The starting design is a 68-residue helical minibinder that lays its third helix across a loop-rich surface of thiamine monophosphate synthase from Sphingomonadales. None of the binders described here has been made or assayed, so every structure and binding effect is a prediction.

Target sequence: MRTRHPVPTLWLMTDERLGDGLWDAVARLPRGAGIVFRHYATPLPERRALFAQLARIARRRGLVLLRAGSVRLARREDGVHNRRASGLSTRSAHDRREAVIAWRSGATAIFVSPVFATRSHPGATALGLLRAAAIGRGLGVPLIALGGMDARRFKRVRALGFHGWAAIDAWTSSPRLRASA

Starting binder sequence: MTLKEFKKEARKIARKMVKRYKEAGVKNPKEKAQKKYDEIVKMVESGKMEPEDGLDQLRSHVHDAYME

Predicted complex (target, then binder):
Amino acid sequence: MRTRHPVPTLWLMTDERLGDGLWDAVARLPRGAGIVFRHYATPLPERRALFAQLARIARRRGLVLLRAGSVRLARREDGVHNRRASGLSTRSAHDRREAVIAWRSGATAIFVSPVFATRSHPGATALGLLRAAAIGRGLGVPLIALGGMDARRFKRVRALGFHGWAAIDAWTSSPRLRASA
Amino acid sequence: MTLKEFKKEARKIARKMVKRYKEAGVKNPKEKAQKKYDEIVKMVESGKMEPEDGLDQLRSHVHDAYME
Repeated sequence: MRTRHPVPTLWLMTDERLGDGLWDAVARLPRGAGIVFRHYATPLPERRALFAQLARIARRRGLVLLRAGSVRLARREDGVHNRRASGLSTRSAHDRREAVIAWRSGATAIFVSPVFATRSHPGATALGLLRAAAIGRGLGVPLIALGGMDARRFKRVRALGFHGWAAIDAWTSSPRLRASA
Repeated sequence: MTLKEFKKEARKIARKMVKRYKEAGVKNPKEKAQKKYDEIVKMVESGKMEPEDGLDQLRSHVHDAYME
């Protein structure tokens, strides 16, 4: 059986803000999608229990599950976010310097954010399509677009060489930004 | 990582957060960055969060802040 995961094209970034919405968001993920589990504020025993529950679902559903944080959450992990790993290693970048650092650190995929502006601050904070694409140009590492993303917007960034896209939350009770698969 | 080392690194990330808030046009960028910094420091000091995880959360917030 293969021990390497291909880099997913669709990613869900999770944290405690999802609350009960975590399970609905995970249920909507297609086979081969990735999850970055970023529950830093959850006490470690509970964090491990939650991670184990997600790992069972991910195995049944064909999902990739990455740990975030300093300590291992399971004996076998598909990879790690923002740290070195023998498997998948994802890193976030907002500018070229961060992307180069991520590349040098062995990242197997780079989340580039924010690609699209929010309604609160249109055009002031977002990288835009061309600038976002330029951040990882030439590094040879898959780029994942994050920030105001949905499937329709991914078609635009894919044309610029993005491998995939990510959402923090597609279905949440929180008033935070929403993204769709 | 010691609490002293944690706070030193957390302040660097908070400064980046202020810069990102200003770029985003967020009102009171220093106050908002300070609020997030204080929240995370409190959790680390109380033992609810590992220092390294606190830094990771602050870094994630810097990237997420652009989308709010």

Early in the binder's third helix, Asp53, Asp56 and Gln57 gather around the target's Tyr40. Further along, His63, Asp64, Tyr66 and Met67 meet a mixture of polar and nonpolar target residues. The binder's three aspartates here each pair with a target arginine, while Lys16 and Arg20 on its first helix reach the target's Glu98. Each round edits the incumbent, the best design so far.

Round 1 tries D53T. The binder's Asp53 rests against target Tyr40, forms a salt bridge with Arg47 and hydrogen-bonds to Ser70. Predicted binding is about the same, and the starting design stays. Thr53 only grazes the target's Tyr40 and Val71, but binder Asp56 leaves target Arg83 and takes over the hydrogen bonding to Ser70, which may compensate.

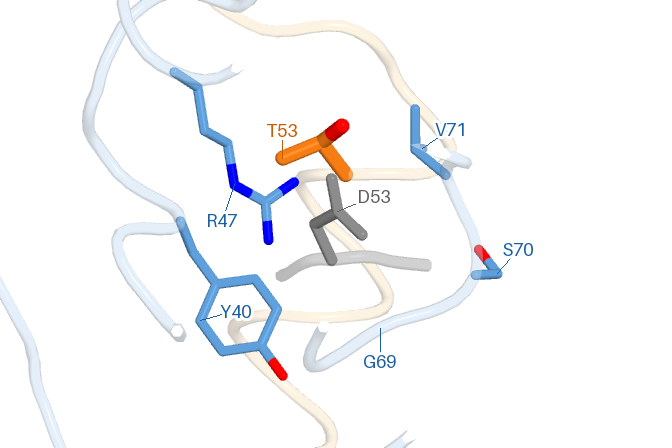
D53T is shown with the old side chain in gray, the new one in orange and target residues, including Tyr40, Arg47 and Ser70, in blue. Dashes in these pictures mark polar contacts in a single prediction; a bond that most other predictions lack is treated as absent in the text.

Round 2 makes D56W, replacing an aspartate that lies against target Tyr40 and pairs with Arg83. This variant is predicted to bind more weakly. The tryptophan contacts the target's Gly69, Ser70 and Arg83, the binder shifts, and the first helix loses contacts. A bulky neutral ring probably substitutes poorly for a carboxylate facing an arginine.

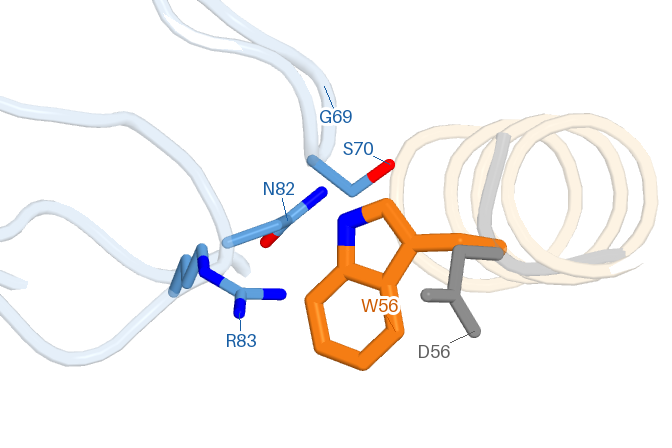
D56W is shown near target Gly69, Ser70 and Arg83, with the old binder laid onto the new pose.

In round 3, M67E changes a methionine near the end of the third helix that nestles against target Leu146, Gly147 and Ile168. Weaker binding is predicted. Of those partners, glutamate keeps only Leu146. A charged group is costly to draw out of water, and this largely nonpolar patch likely offers little in return.

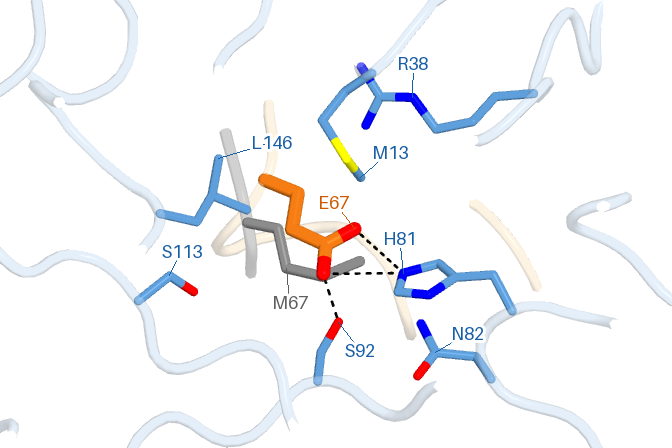
M67E appears among target Arg38, Ser113 and Leu146, with the old binder overlaid on the new pose.

Round 4 moves next door with Y66K, where the binder's tyrosine leans on target His94 and Pro114. The prediction is for essentially unchanged binding. Lysine just brushes target Thr118, and in a shifted pose binder His63 meets His94 while Met67 loses its packing. That this loss is tolerated suggests M67E suffered more from its charge than from missing contacts.

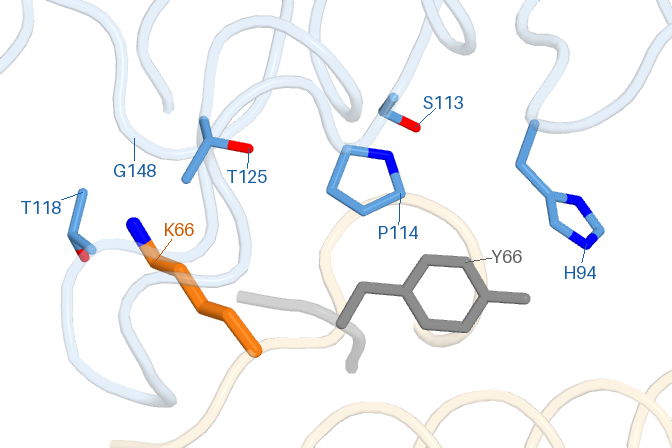
Y66K is shown with target His94, Pro114 and Thr118.

Round 5 tests Y66L, again removing the ring that contacts target His94 and Pro114. The variant is predicted to bind about as tightly as the incumbent. Leucine keeps the Pro114 contact, as suits a nonpolar side chain, and the contact with His94 appears dispensable.

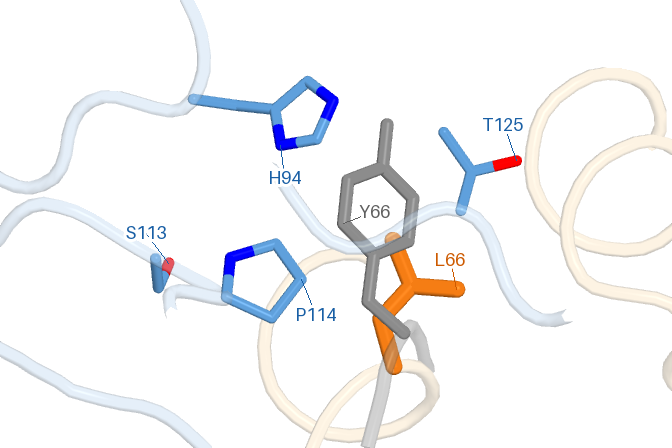
Y66L is drawn beside target His94 and Pro114.

Round 6 turns to the first helix with R20N. Arg20 lies along target His94 and forms salt bridges with Asp95 and Glu98. Predicted binding hardly moves. The shorter, neutral asparagine makes no lasting contact with the target, so those bridges may be worth little, as is common where water competes for charged groups.

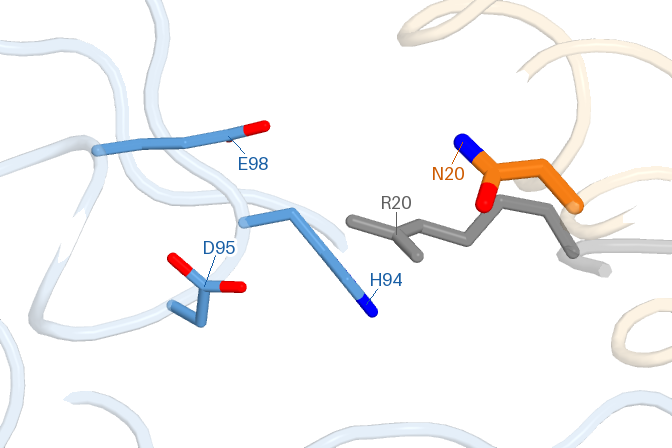
R20N is shown with target His94, Asp95 and Glu98.

Round 7 brings E50D to the loop before the third helix, where the glutamate has no consistent target partner. No real change in binding is predicted. Aspartate keeps the charge and only skims target Ser70, which fits a position at the margin of the interface.

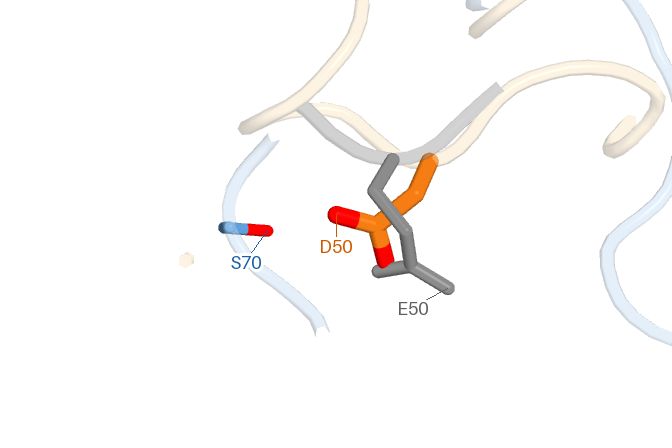
E50D appears next to target Ser70.

In round 8, Y66M puts a flexible side chain in place of the ring beside target His94 and Pro114. Modelled binding stays level with the incumbent's. Methionine, like leucine, retains Pro114 alone. With lysine also tolerated, the binder does not seem to need an aromatic residue here.

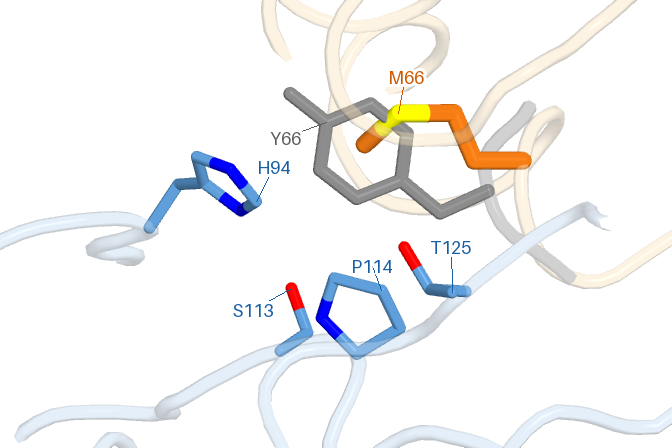
Y66M is shown near target His94 and Pro114.

Round 9 makes Q57K, at a third-helix glutamine that sits against target Tyr40. The variant is predicted to bind more tightly and becomes the incumbent. Lysine sits against the same ring, so the contacts alone do not explain the gain. Its hydrocarbon stem may suit the ring, or its positive charge may complement acidic target residues nearby.

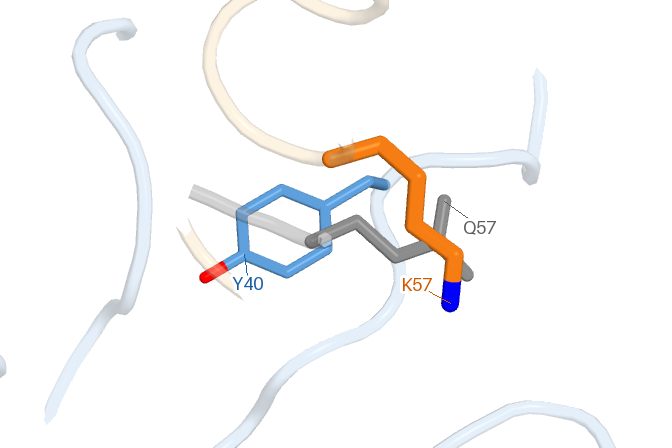
Q57K is drawn with target Tyr40.

Round 10 adds H63D, at a histidine that makes only glancing contact with target Ser92 in the incumbent. Tighter binding is predicted, and the edit is carried forward with Q57K. Asp63 hydrogen-bonds to the target's Ser92 and His94, probably because a compact carboxylate is well placed to accept from both. In this new incumbent, binder Met67 also reaches target Arg17, and binder Lys57 forms a salt bridge with target Glu16.

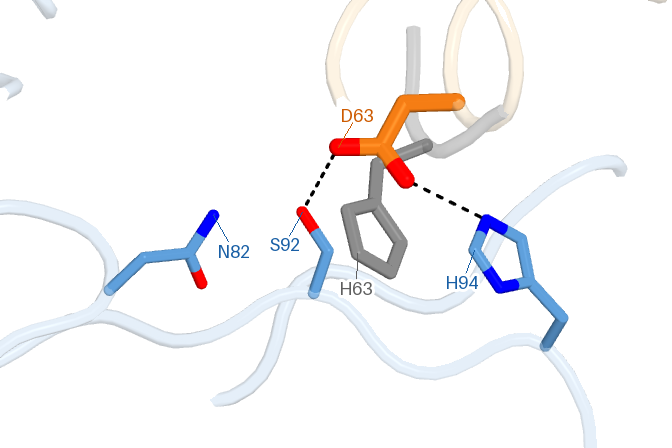
H63D is shown with target Asn82, Ser92 and His94, with the old binder superimposed on the new pose.

Round 11 repeats R20N on this background, where Arg20 contacts target His94 and pairs with Glu98. The variant is predicted to bind much as the incumbent does and is not kept. Asparagine scarcely reaches target Pro114. The pose adjusts, breaking the bridge from Lys57 but bringing binder Lys16 against target His94, so gains and losses may cancel.

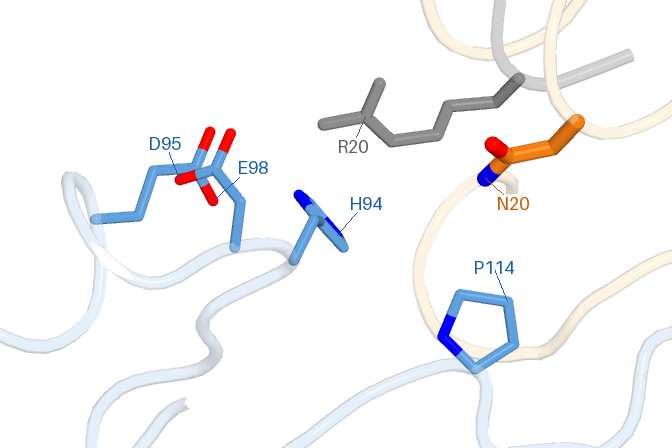
R20N appears with target His94, Glu98 and Pro114.

Round 12 tries D56S on the aspartate that touches target Tyr40 and bridges to Arg83. The result is weaker predicted binding. Serine keeps the Tyr40 contact but loses the salt bridge, with no other contacts changing. Since both a small and a large neutral replacement fall short, the carboxylate is probably what matters.

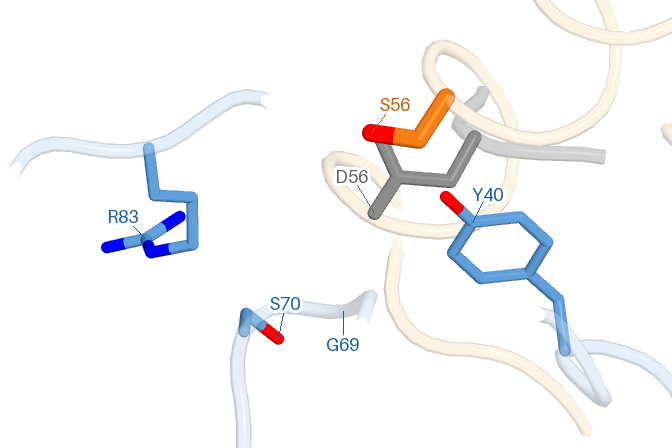
D56S is shown among target Tyr40, Ser70 and Arg83.

In round 13, D64A trims a binder aspartate that pairs with target Arg17 and Arg38 while lying near the like-charged Asp15. This design is predicted to bind more weakly. Alanine makes only faint contact with target Arg17 and Ile168, and the binder moves, losing salt bridges from its Arg20 and Asp53 too. Attraction to the arginines apparently outweighs any repulsion from Asp15.

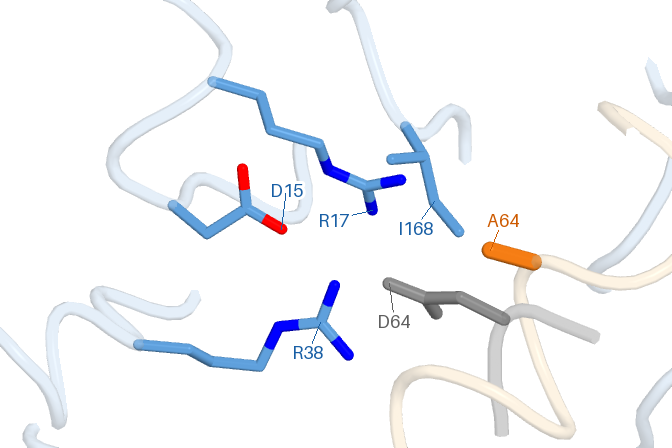
D64A is drawn with target Asp15, Arg17, Arg38 and Ile168.

Round 14 makes D53W, where the incumbent's aspartate pairs with target Arg47. The variant is predicted to bind far more weakly. Tryptophan lies against the target's Tyr40, Arg47 and Val71, but binder Lys57 loses target Glu16 and binder Asp63 loses target Ser92. Threonine gave up the Arg47 bridge without evident cost in the starting design, so bulk that disturbs the seating of the helix is the likelier cause.

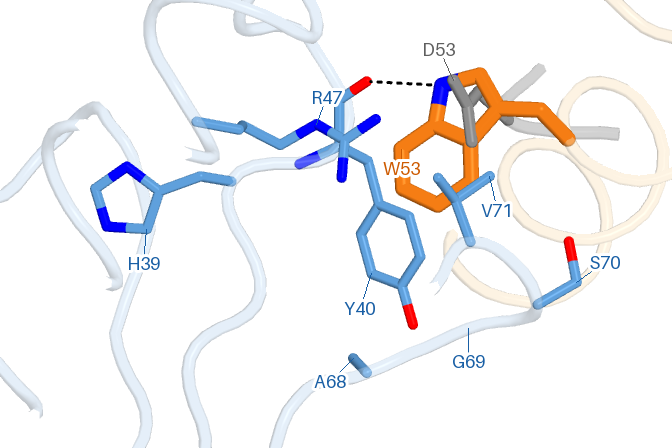
D53W is shown beside target Tyr40, Arg47 and Val71.

Round 15 tests D63P, replacing the aspartate that hydrogen-bonds to target Ser92 and His94. Much weaker binding is predicted. Proline loses those bonds and merely brushes target Ser113 and Leu146, while the bridge from binder Lys57 also goes. Lacking a backbone amide hydrogen, proline may additionally distort the helix that carries most of the interface.

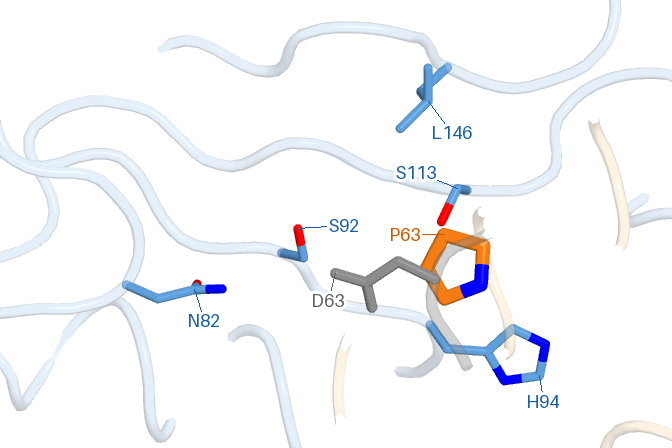
D63P appears with target Ser92, His94, Ser113 and Leu146.

In round 16, D53Y exchanges the binder's partner for target Arg47 for a tyrosine. The design is predicted to bind much more weakly. The ring settles against target Leu44 and Val71, and the binder repositions, bringing its residues 25 to 27 against the target's His121 to Gly123 and giving up earlier first-helix contacts. As with tryptophan, a large ring seems hard to accommodate without disruption elsewhere.

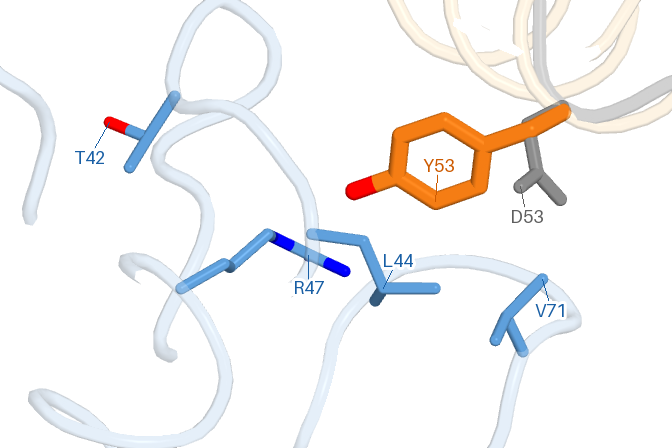
D53Y is shown near target Leu44, Arg47 and Val71, with the old binder laid onto the new pose.

Round 17 tries V62D, at a third-helix valine in only slight contact with target His94. Predicted binding is far weaker. Aspartate makes fuller contact with His94, but the pose changes and binder Lys57 parts from target Glu16. These contacts hardly account for so large a drop. Valine may support the binder's own nonpolar core, where a charge would be unwelcome.

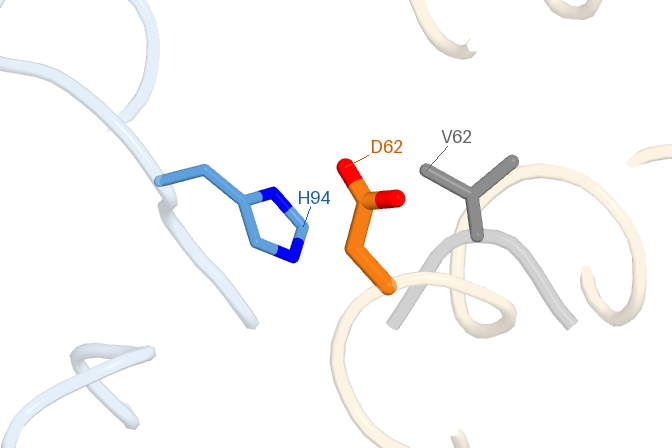
V62D is drawn next to target His94.

Round 18 revisits M67E, with the methionine now resting on target Arg17 and Ile168. The variant is predicted to bind more weakly. In a shifted pose, glutamate keeps Ile168 and hydrogen-bonds to the backbone of target Gly148, while binder Tyr66 loses target Gly147. The new bond presumably fails to repay the cost of placing a charge by this nonpolar surface.

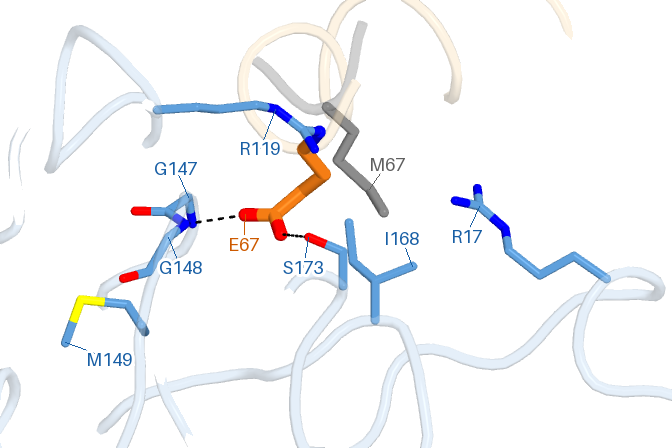
M67E is shown with target Arg17, Gly148 and Ile168.

The best design overall is the incumbent from round 10, which carries Q57K and H63D and is predicted to bind far more tightly than the starting design.

Final binder sequence: MTLKEFKKEARKIARKMVKRYKEAGVKNPKEKAQKKYDEIVKMVESGKMEPEDGLDKLRSHVDDAYME

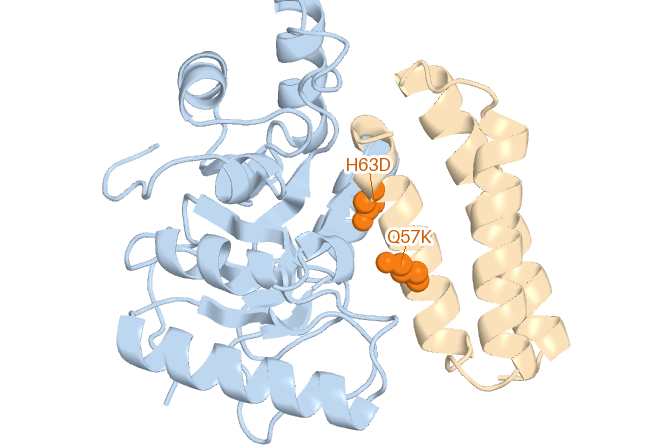
The whole final complex shows the target in pale blue and the binder in pale orange, with the Q57K and H63D side chains as orange spheres.

For this target, the predictions favor a binder whose third helix presents well-placed carboxylates: Asp56 toward the target's Arg83, Asp63 toward its Ser92 and His94, and Asp64 toward its Arg17 and Arg38. They prefer lysine to glutamine at binder position 57, beside target Tyr40 and Glu16, and nonpolar methionine to glutamate at 67, against target Ile168. Binder position 53 appears to need a small side chain, with aspartate or threonine serving, whereas positions 20, 50 and 66 tolerate the replacements tried without gaining from them. The changes to avoid in the binder are large rings at 53, loss of the acid at 56 or 64, proline at 63, and a negative charge at 62 or 67.